Substitutions in a three-helix minibinder against arthropod TBC1 domain family member 24

The target site is mostly greasy, with charge at its edges. Strands present isoleucine, valine and phenylalanine side chains, a neighbouring helix and loop add proline, methionine and serine, and lysines and glutamates sit among them. A binder has to cover the apolar surface with side chains of the right size while giving the charged and polar groups suitable partners. The target is TBC1 domain family member 24 from an arthropod, and the sequence used may be only one domain of it. Structures and outcomes alike were computed, with the binding labels resting on interface scores from predicted structures, and nothing here was measured.

Target sequence: MSLIWSWIPIRISMLQPEVIYSSNEHGVCLTAFYMAVGAYEPTILVIKAMNDEVFGAYCSTSWNARNSCDGESKRHTYFGTGETFLFTIVPDIKKYHWVGSECGSDVPHSAKLFMAADNRMINVGAGNGQGLLLDDNLLYGRTEHCDTFDNEPLCSSKDFQCKIVEVIAFK
Starting binder: QELREYLLEILFIVFGDSPNPEIRRIYRKAYKKRRKTFKKSKNPEDRKRAISEFYEEVRKYLREELRR

Here is the predicted structure of the unmutated complex.
């Protein structure tokens, strides 16, 4: 029982990583994005901005989870788990894990906002700011501090243009 | 394809901090062994080889650990 839980990362690491979405090859609308990536979890979102900085997110939960309905009157319905994290690659390699990774469920609700997506945007990380936000055409994005990951902005420009957006999954 | 040149670093970020100490050790060792070659390589075939060797080494050690 506990052995199965401890082997989940091992199973993923033995699968082949594959680019399942690329803004250079697929449609640059969120409908095309969701059709390409929705069947997979986890997914790794990677962005190269026009200033050549590279950053992204490890997204724990299928993007199809965006279709959950809870009936609450929030602006965004959040999904995902604390396995989600933000990262940078260029110019520096940094990882921003969930603030609750060490203390578990003792974090405020504003620090439990992992993923959100609809027909206008995708977001990874929220809480008094949005860690990573991409628009409906995957052309423009925003990054800033958010409570969930206690991250620095992922790009030197808080508002950035995407040169390329790709998603990696494991098959 | 366009961001494949960063795949080794991405995989290290994803798996190098695994809560399982054996997975963490295996990934960190495999990454360290290959990062210099990968950084120096401008040849796409050398980069593909480095990624393949990284996965082959990790799979080999994981299979040995699972057997024990």
């Amino acid at each position: 029982m506990s052995l199965i839980w401890s082997w989940i990362p091992i199973r993923i690491s033995m699968l082949q990583p594959e680019v399942i979405y690329s803004s250079n090859e697929h449609g640059v609308c969120l409908t095309a994005f969701y059709m390409a990536v929705g069947a997979y979890e986890p997914t790794i979102l990677v962005i190269k901005a026009m200033n050549d900085e590279v950053f992204g997110a490890y997204c724990s939960t299928s993007w199809n989870a965006r279709n959950s309905c809870d009936g609450e009157s929030k602006r965004h319905t959040y999904f995902g788990t604390g396995e989600t994290f933000l990262f940078t690659i260029v110019p520096d390699i940094k990882k921003y894990h969930w603030v609750g990774s060490e203390c578990g469920s003792d974090v405020p609700h504003s620090a439990k906002l992992f993923m959100a997506a609809d027909n206008r945007m995708i977001n990874v990380g929220a809480g008094n700011g949005q860690g990573l936000l991409l628009d409906d055409n995957l052309l423009y994005g925003r990054t800033e501090h958010c409570d969930t990951f206690d991250n620095e902005p992922l790009c030197s420009s808080k508002d950035f243009q995407c040169k390329i957006v790709e998603v990696i999954a494991f098959k | 394809q366009e961001l494949r040149e960063y795949l080794l670093e991405i995989l290290f970020i994803v798996f190098g901090d695994s809560p399982n100490p054996e997975i963490r050790r295996i990934y960190r060792k495999a990454y360290k062994k290959r990062r210099k070659t990968f950084k120096k390589s401008k040849n796409p075939e050398d980069r593909k080889r480095a990624i393949s060797e990284f996965y082959e080494e990790v799979r080999k050690y994981l299979r040995e650990e699972l057997r024990r």

The starting binder is a 68-residue minibinder with an N-terminal loop and three helices. In its model, the backbones of loop residues Gln1, Glu2 and Leu3 hydrogen-bonded to target Glu166, while Leu3 and Tyr6 covered apolar strand residues. Helix 1 laid Ile10, Ile13 and Val14 over the target's Ile44, Phe85 and Ile89 region, with Phe15 on target Ile12, Ser13 and Phe170. Helices 2 and 3 reached the target's Ile10 to Pro17 stretch. Each mutant below was built on the incumbent, the best design up to that point.

The first mutant, Val14Asp + Phe15Asn + Arg59Ile, was expected to hurt badly, so the starting design remained the incumbent. Val14, on helix 1, had packed against target Ile44 and Tyr58, and its neighbour Phe15 against Ile12, Ser13 and Phe170. Arg59, on helix 3, had hydrogen-bonded to the backbone of target Met14. The mutant's model gave no trustworthy placement, so its new contacts cannot be read. A likely contributor is the charge and polarity brought to two apolar helix 1 positions.

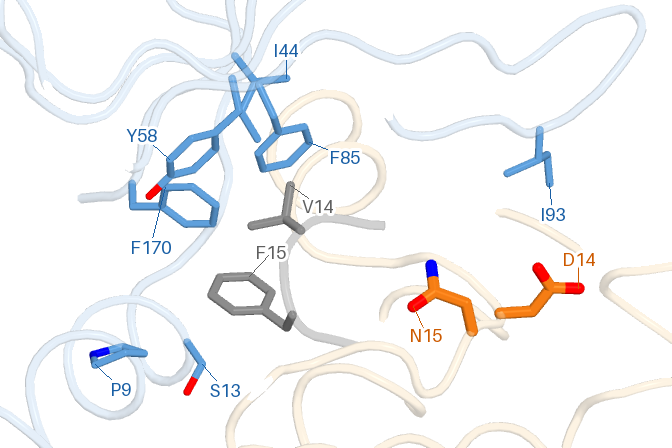
Val14Asp and Phe15Asn, laid onto the earlier design's pose, with old side chains gray, new ones orange and target residues, including Ile44, Tyr58 and Phe170, blue. Throughout, dashed lines are the polar contacts of just the one model drawn; the text follows the consensus of the predictions, so the two can differ.

Next came Leu3Lys + Phe15Asp + Ile23Phe, and it too was expected to hurt badly. Loop residue Leu3 had covered target Val46, Lys48, Ile164 and Glu166, and Ile23, on helix 2, had touched target Ile10. Again the binder could not be placed reliably. Charged side chains at positions 3 and 15 probably suited their apolar surroundings poorly, though the three substitutions cannot be separated. The incumbent stayed.

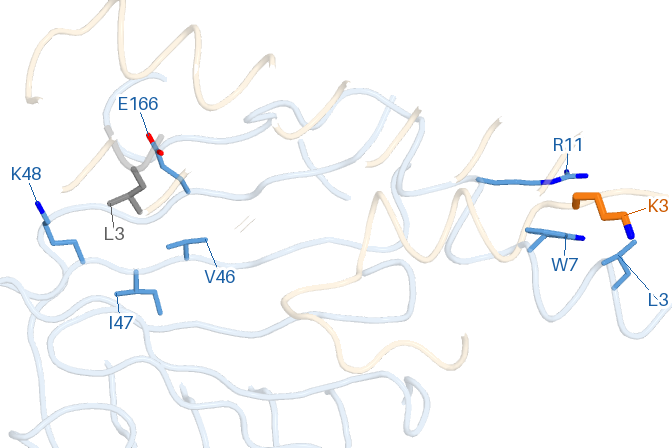
Leu3Lys, laid onto the earlier design's pose, near target residues Val46, Ile47, Lys48 and Glu166.

Glu2Tyr + Leu11Ala + Arg63Leu was expected to make almost no difference, and the incumbent was kept. In the loop, Glu2 had hydrogen-bonded to target Asn24 and packed on Ile164; Tyr2 made only slight contact with Asn24, Glu25, Ile164 and Glu166. On helix 1, Ala11 lost Leu11's packing on Phe170, while on helix 3 Leu63 stayed on Met14 as Arg63 had. Elsewhere, new packing by Arg4 on target Val19 and Leu7 on Ile168 came with losses by Ile10, Ile13 and Val14. Gains and losses may simply have offset each other.

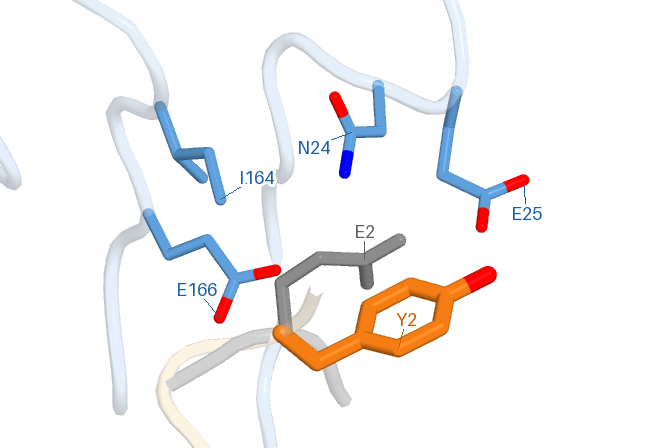
Glu2Tyr in the binder's N-terminal loop, with target residues Asn24, Glu25, Ile164 and Glu166.

The mutant Gln1Ser + Ile13Val + Ile23Val was expected to help, and it became the incumbent. Ser1 packed on target Val19 and kept a hydrogen bond to Glu166. On helix 1, Val13 retained Phe87 and its backbone hydrogen bond to Lys95, but gave up Ile13's packing on Phe85, Ile89, Ile93 and Lys95. On helix 2, Val23 touched Pro9 as well as Ile10. Both valines stayed apolar while being smaller, which may have eased the fit, but the benefit cannot be assigned to any one substitution.

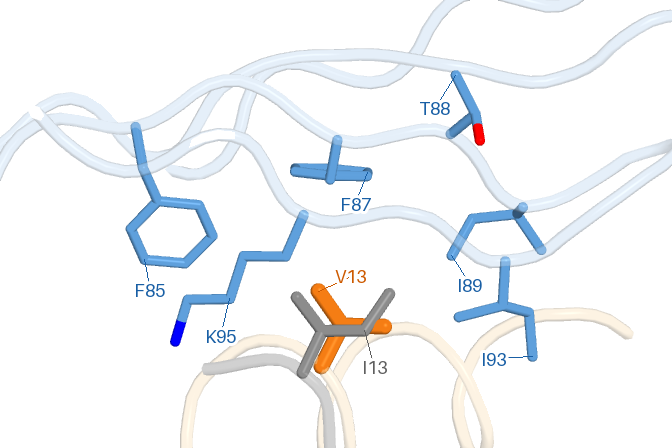
Ile13Val on helix 1, with target residues Phe85, Phe87, Ile89, Ile93 and Lys95.

With Tyr6Gln + Ile10Leu + Val14Phe, the prediction swung the other way: the mutant was expected to hurt badly. Tyr6 had packed on target Val54, Ile89 and Val90; Ile10 on Ile44, Val46, Ile89 and Ile168; and Val14 on Ile44, Tyr58 and Phe85. No dependable binding pose emerged. Gln6 is more polar than the tyrosine it replaced, a plausible handicap on that apolar patch, although the two helix 1 changes may have mattered as much. The incumbent was unchanged.

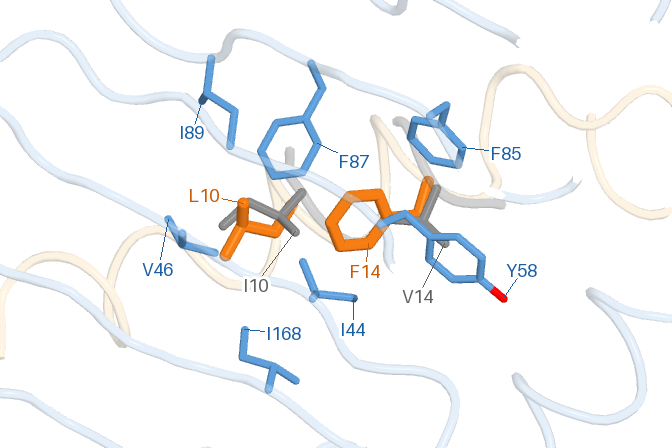
Val14Phe and Ile10Leu on helix 1, with target residues including Ile44, Val46, Tyr58, Phe85 and Ile89.

Tyr31Asn + Arg59Tyr was expected to hurt, and the incumbent held. Tyr31, on helix 2, had only grazed target Ile93, and Asn31 lost even that. Arg59, on helix 3, had hydrogen-bonded to target Gln16, whereas Tyr59 made only slight contact with Met14. The whole binder also shifted, losing Glu2's hydrogen bond to Asn24 and Phe15's packing on Ile12, while Leu7 gained Pro17. Loss of the arginine's charge and hydrogen bond may have contributed.

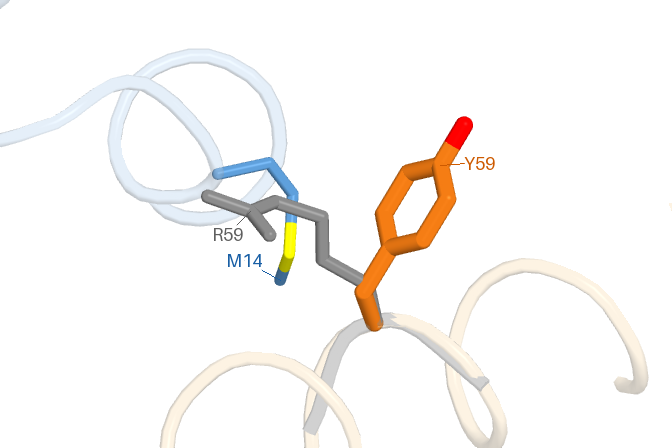
Arg59Tyr on helix 3, with the old binder laid onto the new pose, near target residue Met14.

Arg4Leu + Leu11Met + Asp17Thr was expected to help and was carried forward as the incumbent. In the loop, Arg4 had made no lasting contact, but Leu4 packed on target Val19. Met11 kept Leu11's contacts with Pro17 and Phe170. At the end of helix 1, Asp17 had only brushed target Lys95; Thr17 packed on it and hydrogen-bonded to it. Tyr27 also gained a hydrogen bond to the backbone of Ser13, while Val13 lost its backbone bond to Lys95. Leucine's apolar match to Val19 is one plausible source of the gain.

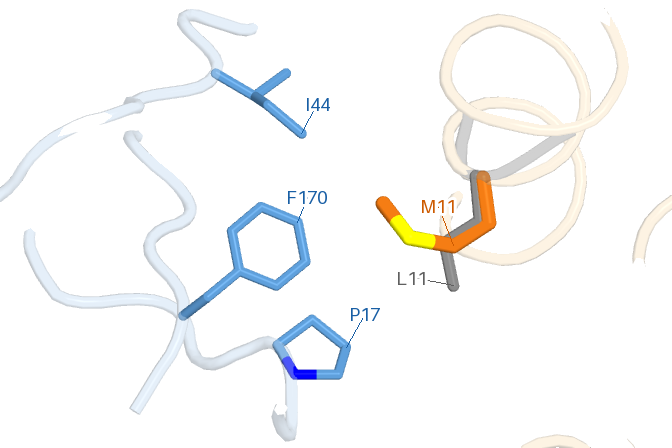
Leu11Met on helix 1, with target residues Pro17, Ile44 and Phe170.

The mutant Glu9Tyr + Ile10Tyr + Arg63Lys was expected to hurt badly, leaving the incumbent in place. On helix 1, Glu9 had packed on target Ile89 and Ile93, and Ile10 on Ile44, Val46 and Ile89. Arg63, on helix 3, had rested on Met14. The new model was too uncertain to show what replaced these contacts. Tyrosine is bulkier and more polar than isoleucine, so Tyr10 may have fitted its aliphatic surroundings poorly.

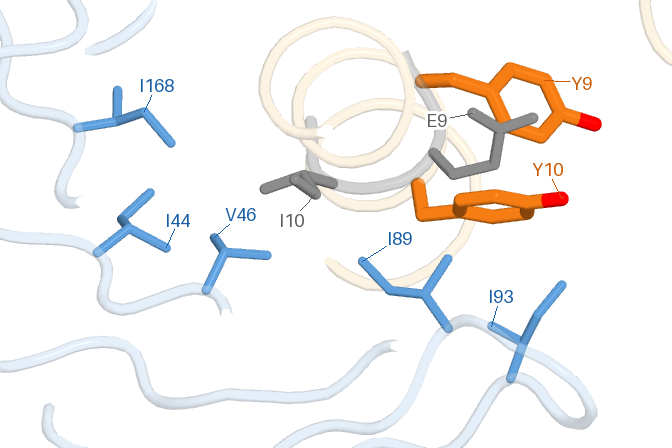
Ile10Tyr and Glu9Tyr on helix 1, with target residues Ile44, Val46, Ile89, Ile93 and Ile168.

For Glu53Ala + Glu57Asp, both on helix 3, the mutant was expected to help, and it took over as the incumbent. Neither position touched the target before or after. Elsewhere, Tyr6 gained packing on target Lys48, and Val13 on Ile89 and Ile93, while Met11 lost Pro17, Phe15 lost Ser13 and Thr17 lost its packing on Lys95. These mixed, distant changes do not explain the improvement.

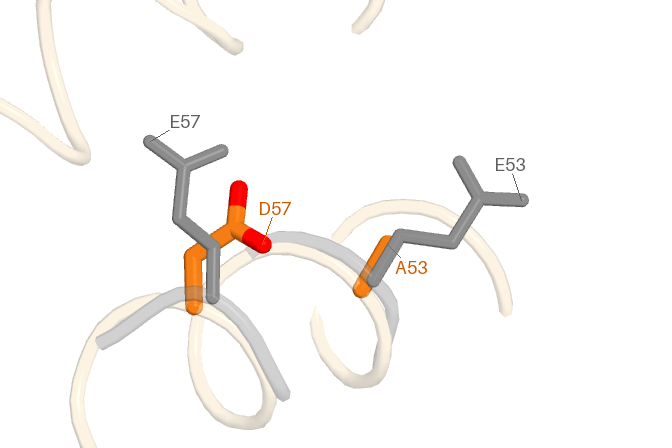
Glu53Ala and Glu57Asp on helix 3, with no target residue close enough to be drawn.

Ser1Tyr + Val23Trp + Leu62Tyr was expected to hurt badly, so the incumbent stayed. Loop residue Tyr1 kept Val19 and added Ser22, but lost Ser1's hydrogen bond to target Glu166. On helix 2, Trp23 exchanged Pro9 for Ile10, Ser13 and Met14. Tyr62, on helix 3, still packed on Ile10 and Met14, as Leu62 had. Arg59 lost its hydrogen bond to the backbone of Leu15. The added bulk may have disturbed the fit, but the contacts do not fully account for so large a drop.

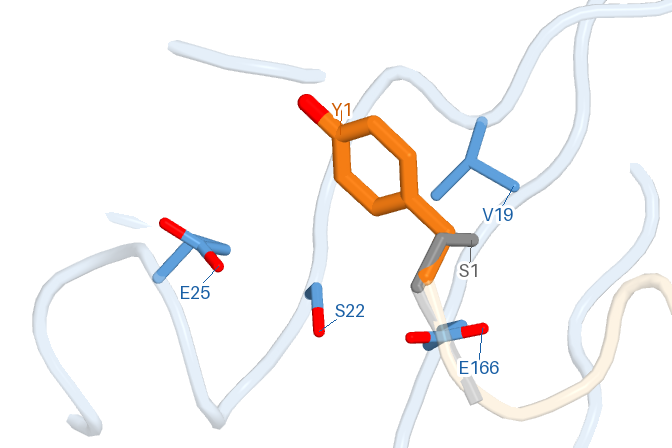
Ser1Tyr in the N-terminal loop, with target residues Val19, Ser22, Glu25 and Glu166.

Asn43Ser + Glu65Leu was expected to hurt, and the incumbent was retained. Position 43 lies in a loop and position 65 on helix 3, and neither met the target in either version. Even so, three helix 3 contacts disappeared: Tyr55 on target Ser13, Arg59's hydrogen bond to the backbone of Leu15, and Leu62 on Ile10. Those losses fit the poorer prediction, but the contacts do not show how the substitutions caused them.

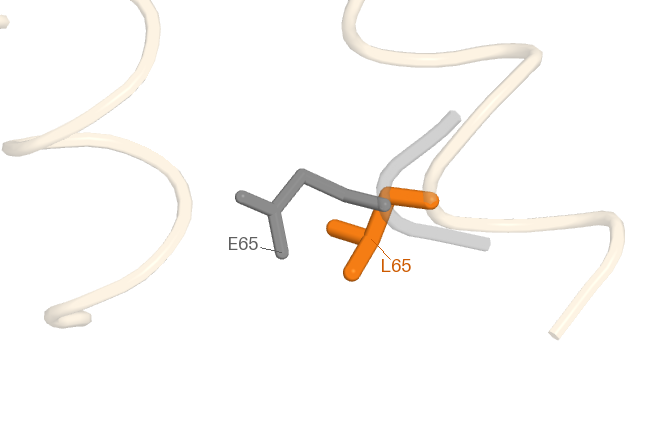
Glu65Leu on helix 3, with no target residue close enough to be drawn.

Ile10Lys + Val13Thr + Leu62Tyr was another mutant expected to hurt badly, and it did not displace the incumbent. Before the change, Ile10 had packed on target Ile44, Val46 and Ile89; Val13 on Phe87, Ile89, Ile93 and Lys95; and Leu62 on Ile10 and Met14. Afterwards the model offered no pose worth interpreting. Lysine's positive charge would be a poor match for the aliphatic residues around position 10, which probably contributed.

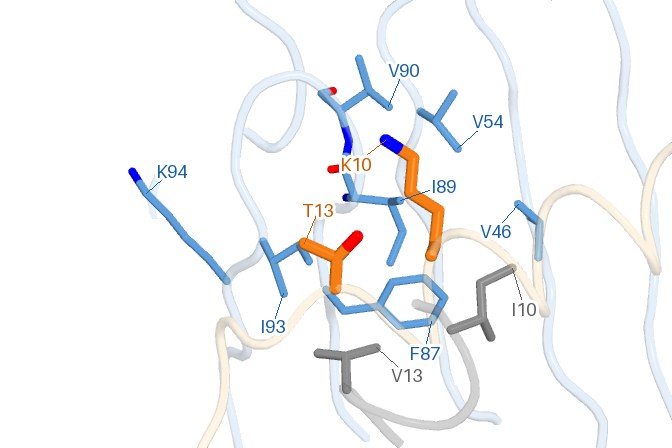
Val13Thr and Ile10Lys, laid onto the earlier design's pose, near target residues including Val46, Phe87, Ile89 and Ile93.

The all-aliphatic exchange Ile10Val + Met11Ile + Leu62Ile was expected to hurt, though less severely, and the incumbent stood. Val10 kept target Ile44 and Ile89 and met Phe87, but lost Val46. Ile11 stayed on Phe170 and added Pro17, while on helix 3 Ile62 kept Met14 but lost Ile10. Leu4 also came away from Val19, and Tyr6 from Lys48. Valine's smaller side chain may have left position 10 less well filled.

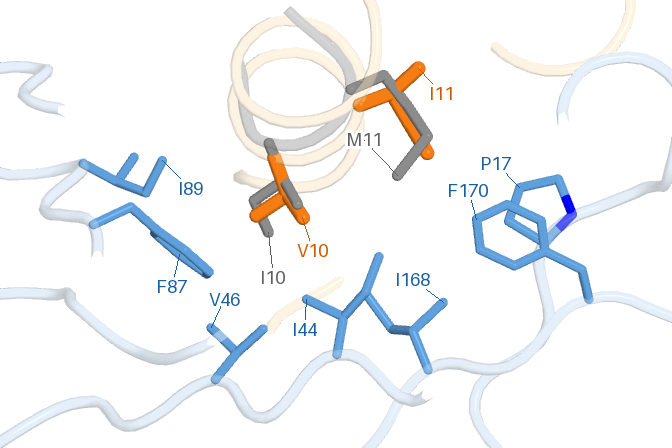
Ile10Val and Met11Ile on helix 1, with target residues including Pro17, Ile44, Val46, Ile89 and Phe170.

Leu3Asn + Tyr6Asp + Pro19Ser was expected to hurt badly; the incumbent remained. Leu3 had packed on target Val46, Ile47, Lys48, Ile164 and Glu166, with a backbone hydrogen bond to Glu166, and Asn3 had no lasting contact. Asp6 kept only Ile89 of Tyr6's four partners. Position 19, in a loop, was clear of the target throughout. Glu2 lost its hydrogen bonds to Asn24 and Glu166 as well. Polar and charged groups probably could not replace the apolar cover of Leu3 and Tyr6.

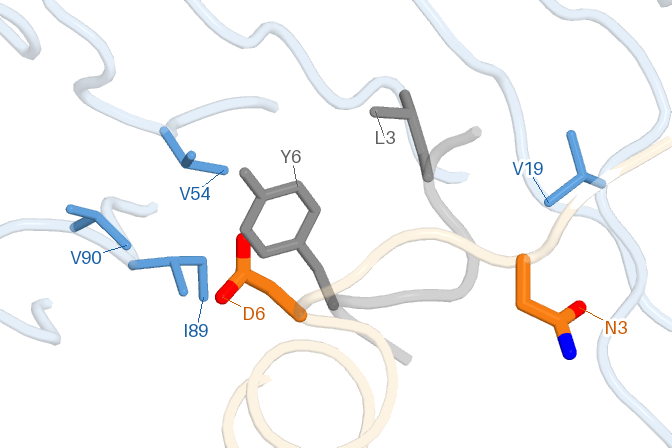
Leu3Asn and Tyr6Asp, with the old binder laid onto the new pose, near target residues Val19, Val54, Ile89 and Val90.

Glu2Trp + Leu7Phe + Ile51Val was expected to hurt, and the incumbent was not replaced. Trp2 packed widely, on target Val46, Lys48, Val54, Ile164 and Glu166, and hydrogen-bonded to Glu166, but Glu2's bond to Asn24 was gone. Phe7 stayed on Pro17, and Val51 on helix 3 lost a slight contact with Gln16. Meanwhile Leu3 left Lys48 and Ile164, and Leu4 left Val19. The large tryptophan may have crowded out its loop neighbours.

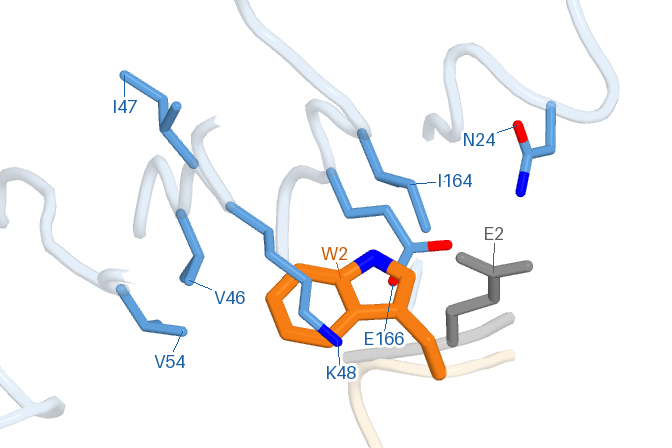
Glu2Trp in the N-terminal loop, with target residues including Asn24, Val46, Lys48, Val54, Ile164 and Glu166.

Leu7Met + Tyr55Trp + Arg59Phe was expected to hurt badly, with no change of incumbent. On helix 1, Met7 moved from target Pro17 to Ile168. On helix 3, Trp55 kept Pro17, lost Ser13, and gained Ile12, Gln16, Phe170 and a hydrogen bond to the backbone of Leu15. Phe59 packed on Ser13, giving up Arg59's contact with Met14 and its hydrogen bond to the Leu15 backbone. Phenylalanine cannot supply arginine's charge or hydrogen bonding, which may be part of the cost.

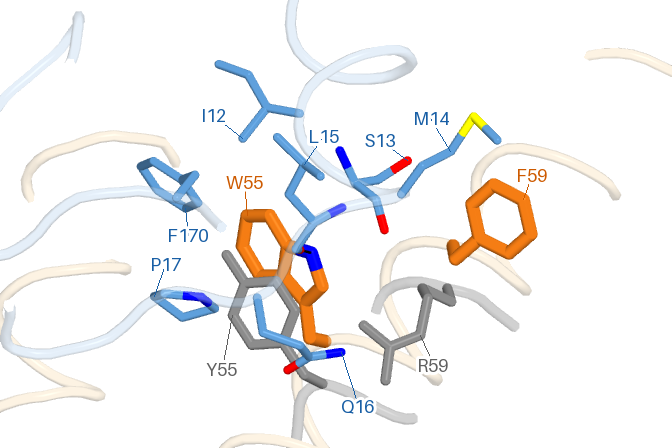
Tyr55Trp and Arg59Phe on helix 3, with target residues Ile12 to Pro17 and Phe170.

Tyr6Glu + Met11Phe + Val23Met was likewise expected to hurt badly, and the incumbent survived. Glu6 formed a salt bridge with target Lys48 and kept Val54 and Ile89, but lost Val90. Phe11 added Pro17 and Ile168 to Phe170, and on helix 2 Met23 added Ile10 to Pro9. Against those gains, Ser1 lost Val19, Leu3 lost its backbone hydrogen bond to Glu166, and Leu7 lost Pro17. The salt bridge probably did not repay the cost of placing a charge on an apolar patch.

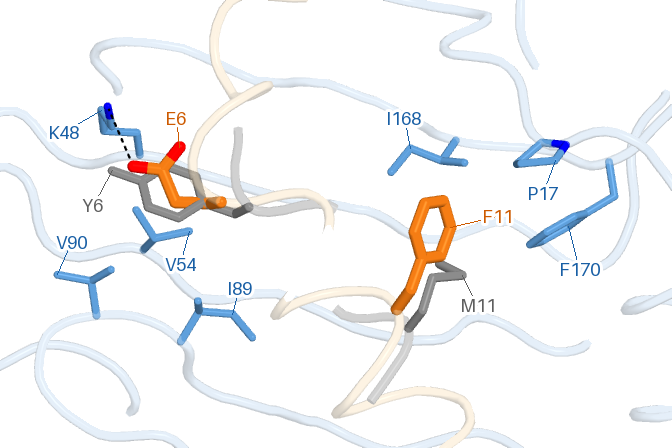
Tyr6Glu and Met11Phe, with target residues including Pro17, Lys48, Val54, Ile89 and Phe170.

Arg35Ser + Lys48Arg + Ser52Asp was expected to leave binding about the same, so the incumbent was kept. The binder's own residues 35, on helix 2, and 48, on helix 3, had no target contact in either version, and Asp52 lost only Ser52's slight touch on target Gln16. Small rearrangements elsewhere went both ways: Thr17 regained packing on Lys95, while Tyr27 lost its hydrogen bond to Ser13. Little change is unsurprising for positions so lightly engaged.

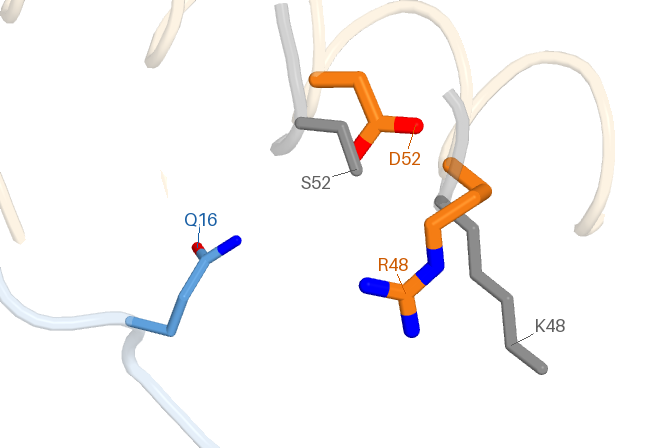
Ser52Asp and Lys48Arg on the binder's helix 3, with target residue Gln16.

Leu3Lys + Leu7Phe was expected to hurt, and the incumbent stood. Lys3 formed a salt bridge with target Glu25 and packed on Val19 and Glu166, but lost Leu3's cover of Val46, Ile47 and Ile164. Phe7 stayed on Pro17. Glu2 and Glu5 gained salt bridges with target Lys48, while Ser1 lost Val19 and its hydrogen bond to Glu166. The extra charge pairing probably did not make up for the lost apolar packing.

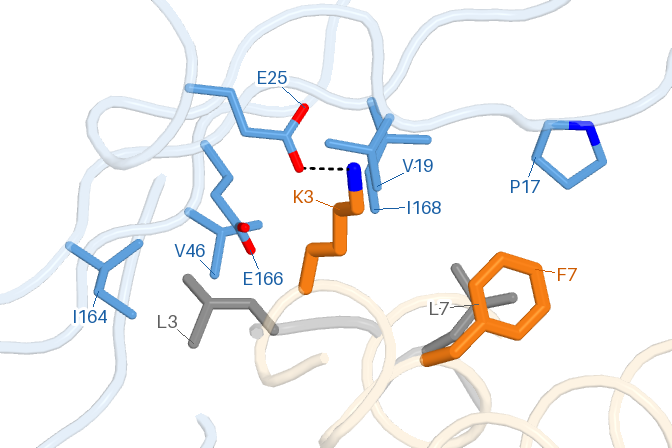
Leu3Lys and Leu7Phe, with target residues including Pro17, Val19, Glu25, Val46, Ile164 and Glu166.

The best design overall was therefore the Glu53Ala + Glu57Asp mutant, which also carried Gln1Ser, Arg4Leu, Leu11Met, Ile13Val, Asp17Thr and Ile23Val. It was expected to bind far better than the starting design, and its interface was modelled with confidence.

Final design: SELLEYLLEIMFVVFGTSPNPEVRRIYRKAYKKRRKTFKKSKNPEDRKRAISAFYEDVRKYLREELRR

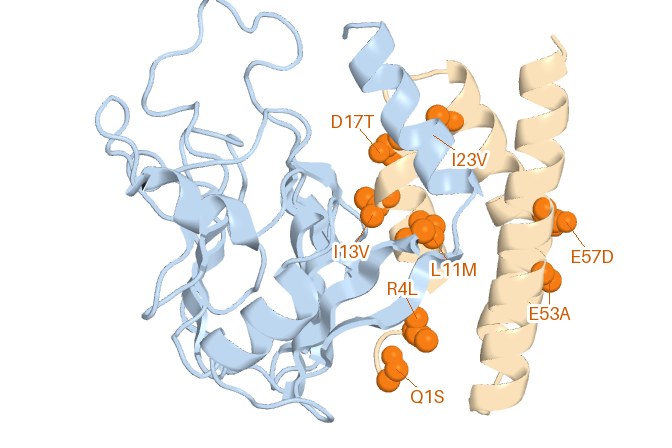
The whole final complex, with the target pale blue, the binder pale orange and the side chains that differ from the start shown as orange spheres.

What the predictions favor is an apolar core with a few well-placed polar contacts. Every mutant combined substitutions, so these lessons describe patterns, not proven single effects. In the loop, keep Leu3 over target Val46, Ile47 and Ile164, and keep Tyr6 over Val54, Ile89 and Val90. Lysine or asparagine at position 3, and glutamine, aspartate or glutamate at position 6, appeared only in mutants expected to hurt, even when new salt bridges formed. Leu4 suits Val19, and a small Ser1 can hydrogen-bond to Glu166.

On helix 1, position 10 favors isoleucine against Ile44, Val46 and Ile89; leucine, valine, tyrosine and lysine all came in losing combinations. Valine is favored at 13 and 14, and phenylalanine at 15, where polar or charged replacements fared badly in company. Position 11 looks more tolerant: methionine was carried forward, and alanine came in a mutant predicted to be neutral. Thr17 offers both packing and hydrogen bonding to Lys95.

On helices 2 and 3, a modest Val23 is favored over larger side chains, Leu62 over tyrosine or isoleucine, and Arg59 over isoleucine, tyrosine or phenylalanine. Tyr55 is also worth keeping, though its one replacement came with other changes. Above all, avoid placing charge on the apolar strands or adding bulk merely to gain contacts, since several mutants made new contacts and were still expected to hurt. Positions away from the target deserve care too: substitutions there accompanied a predicted gain, a predicted loss and no real change, for reasons the contacts do not reveal.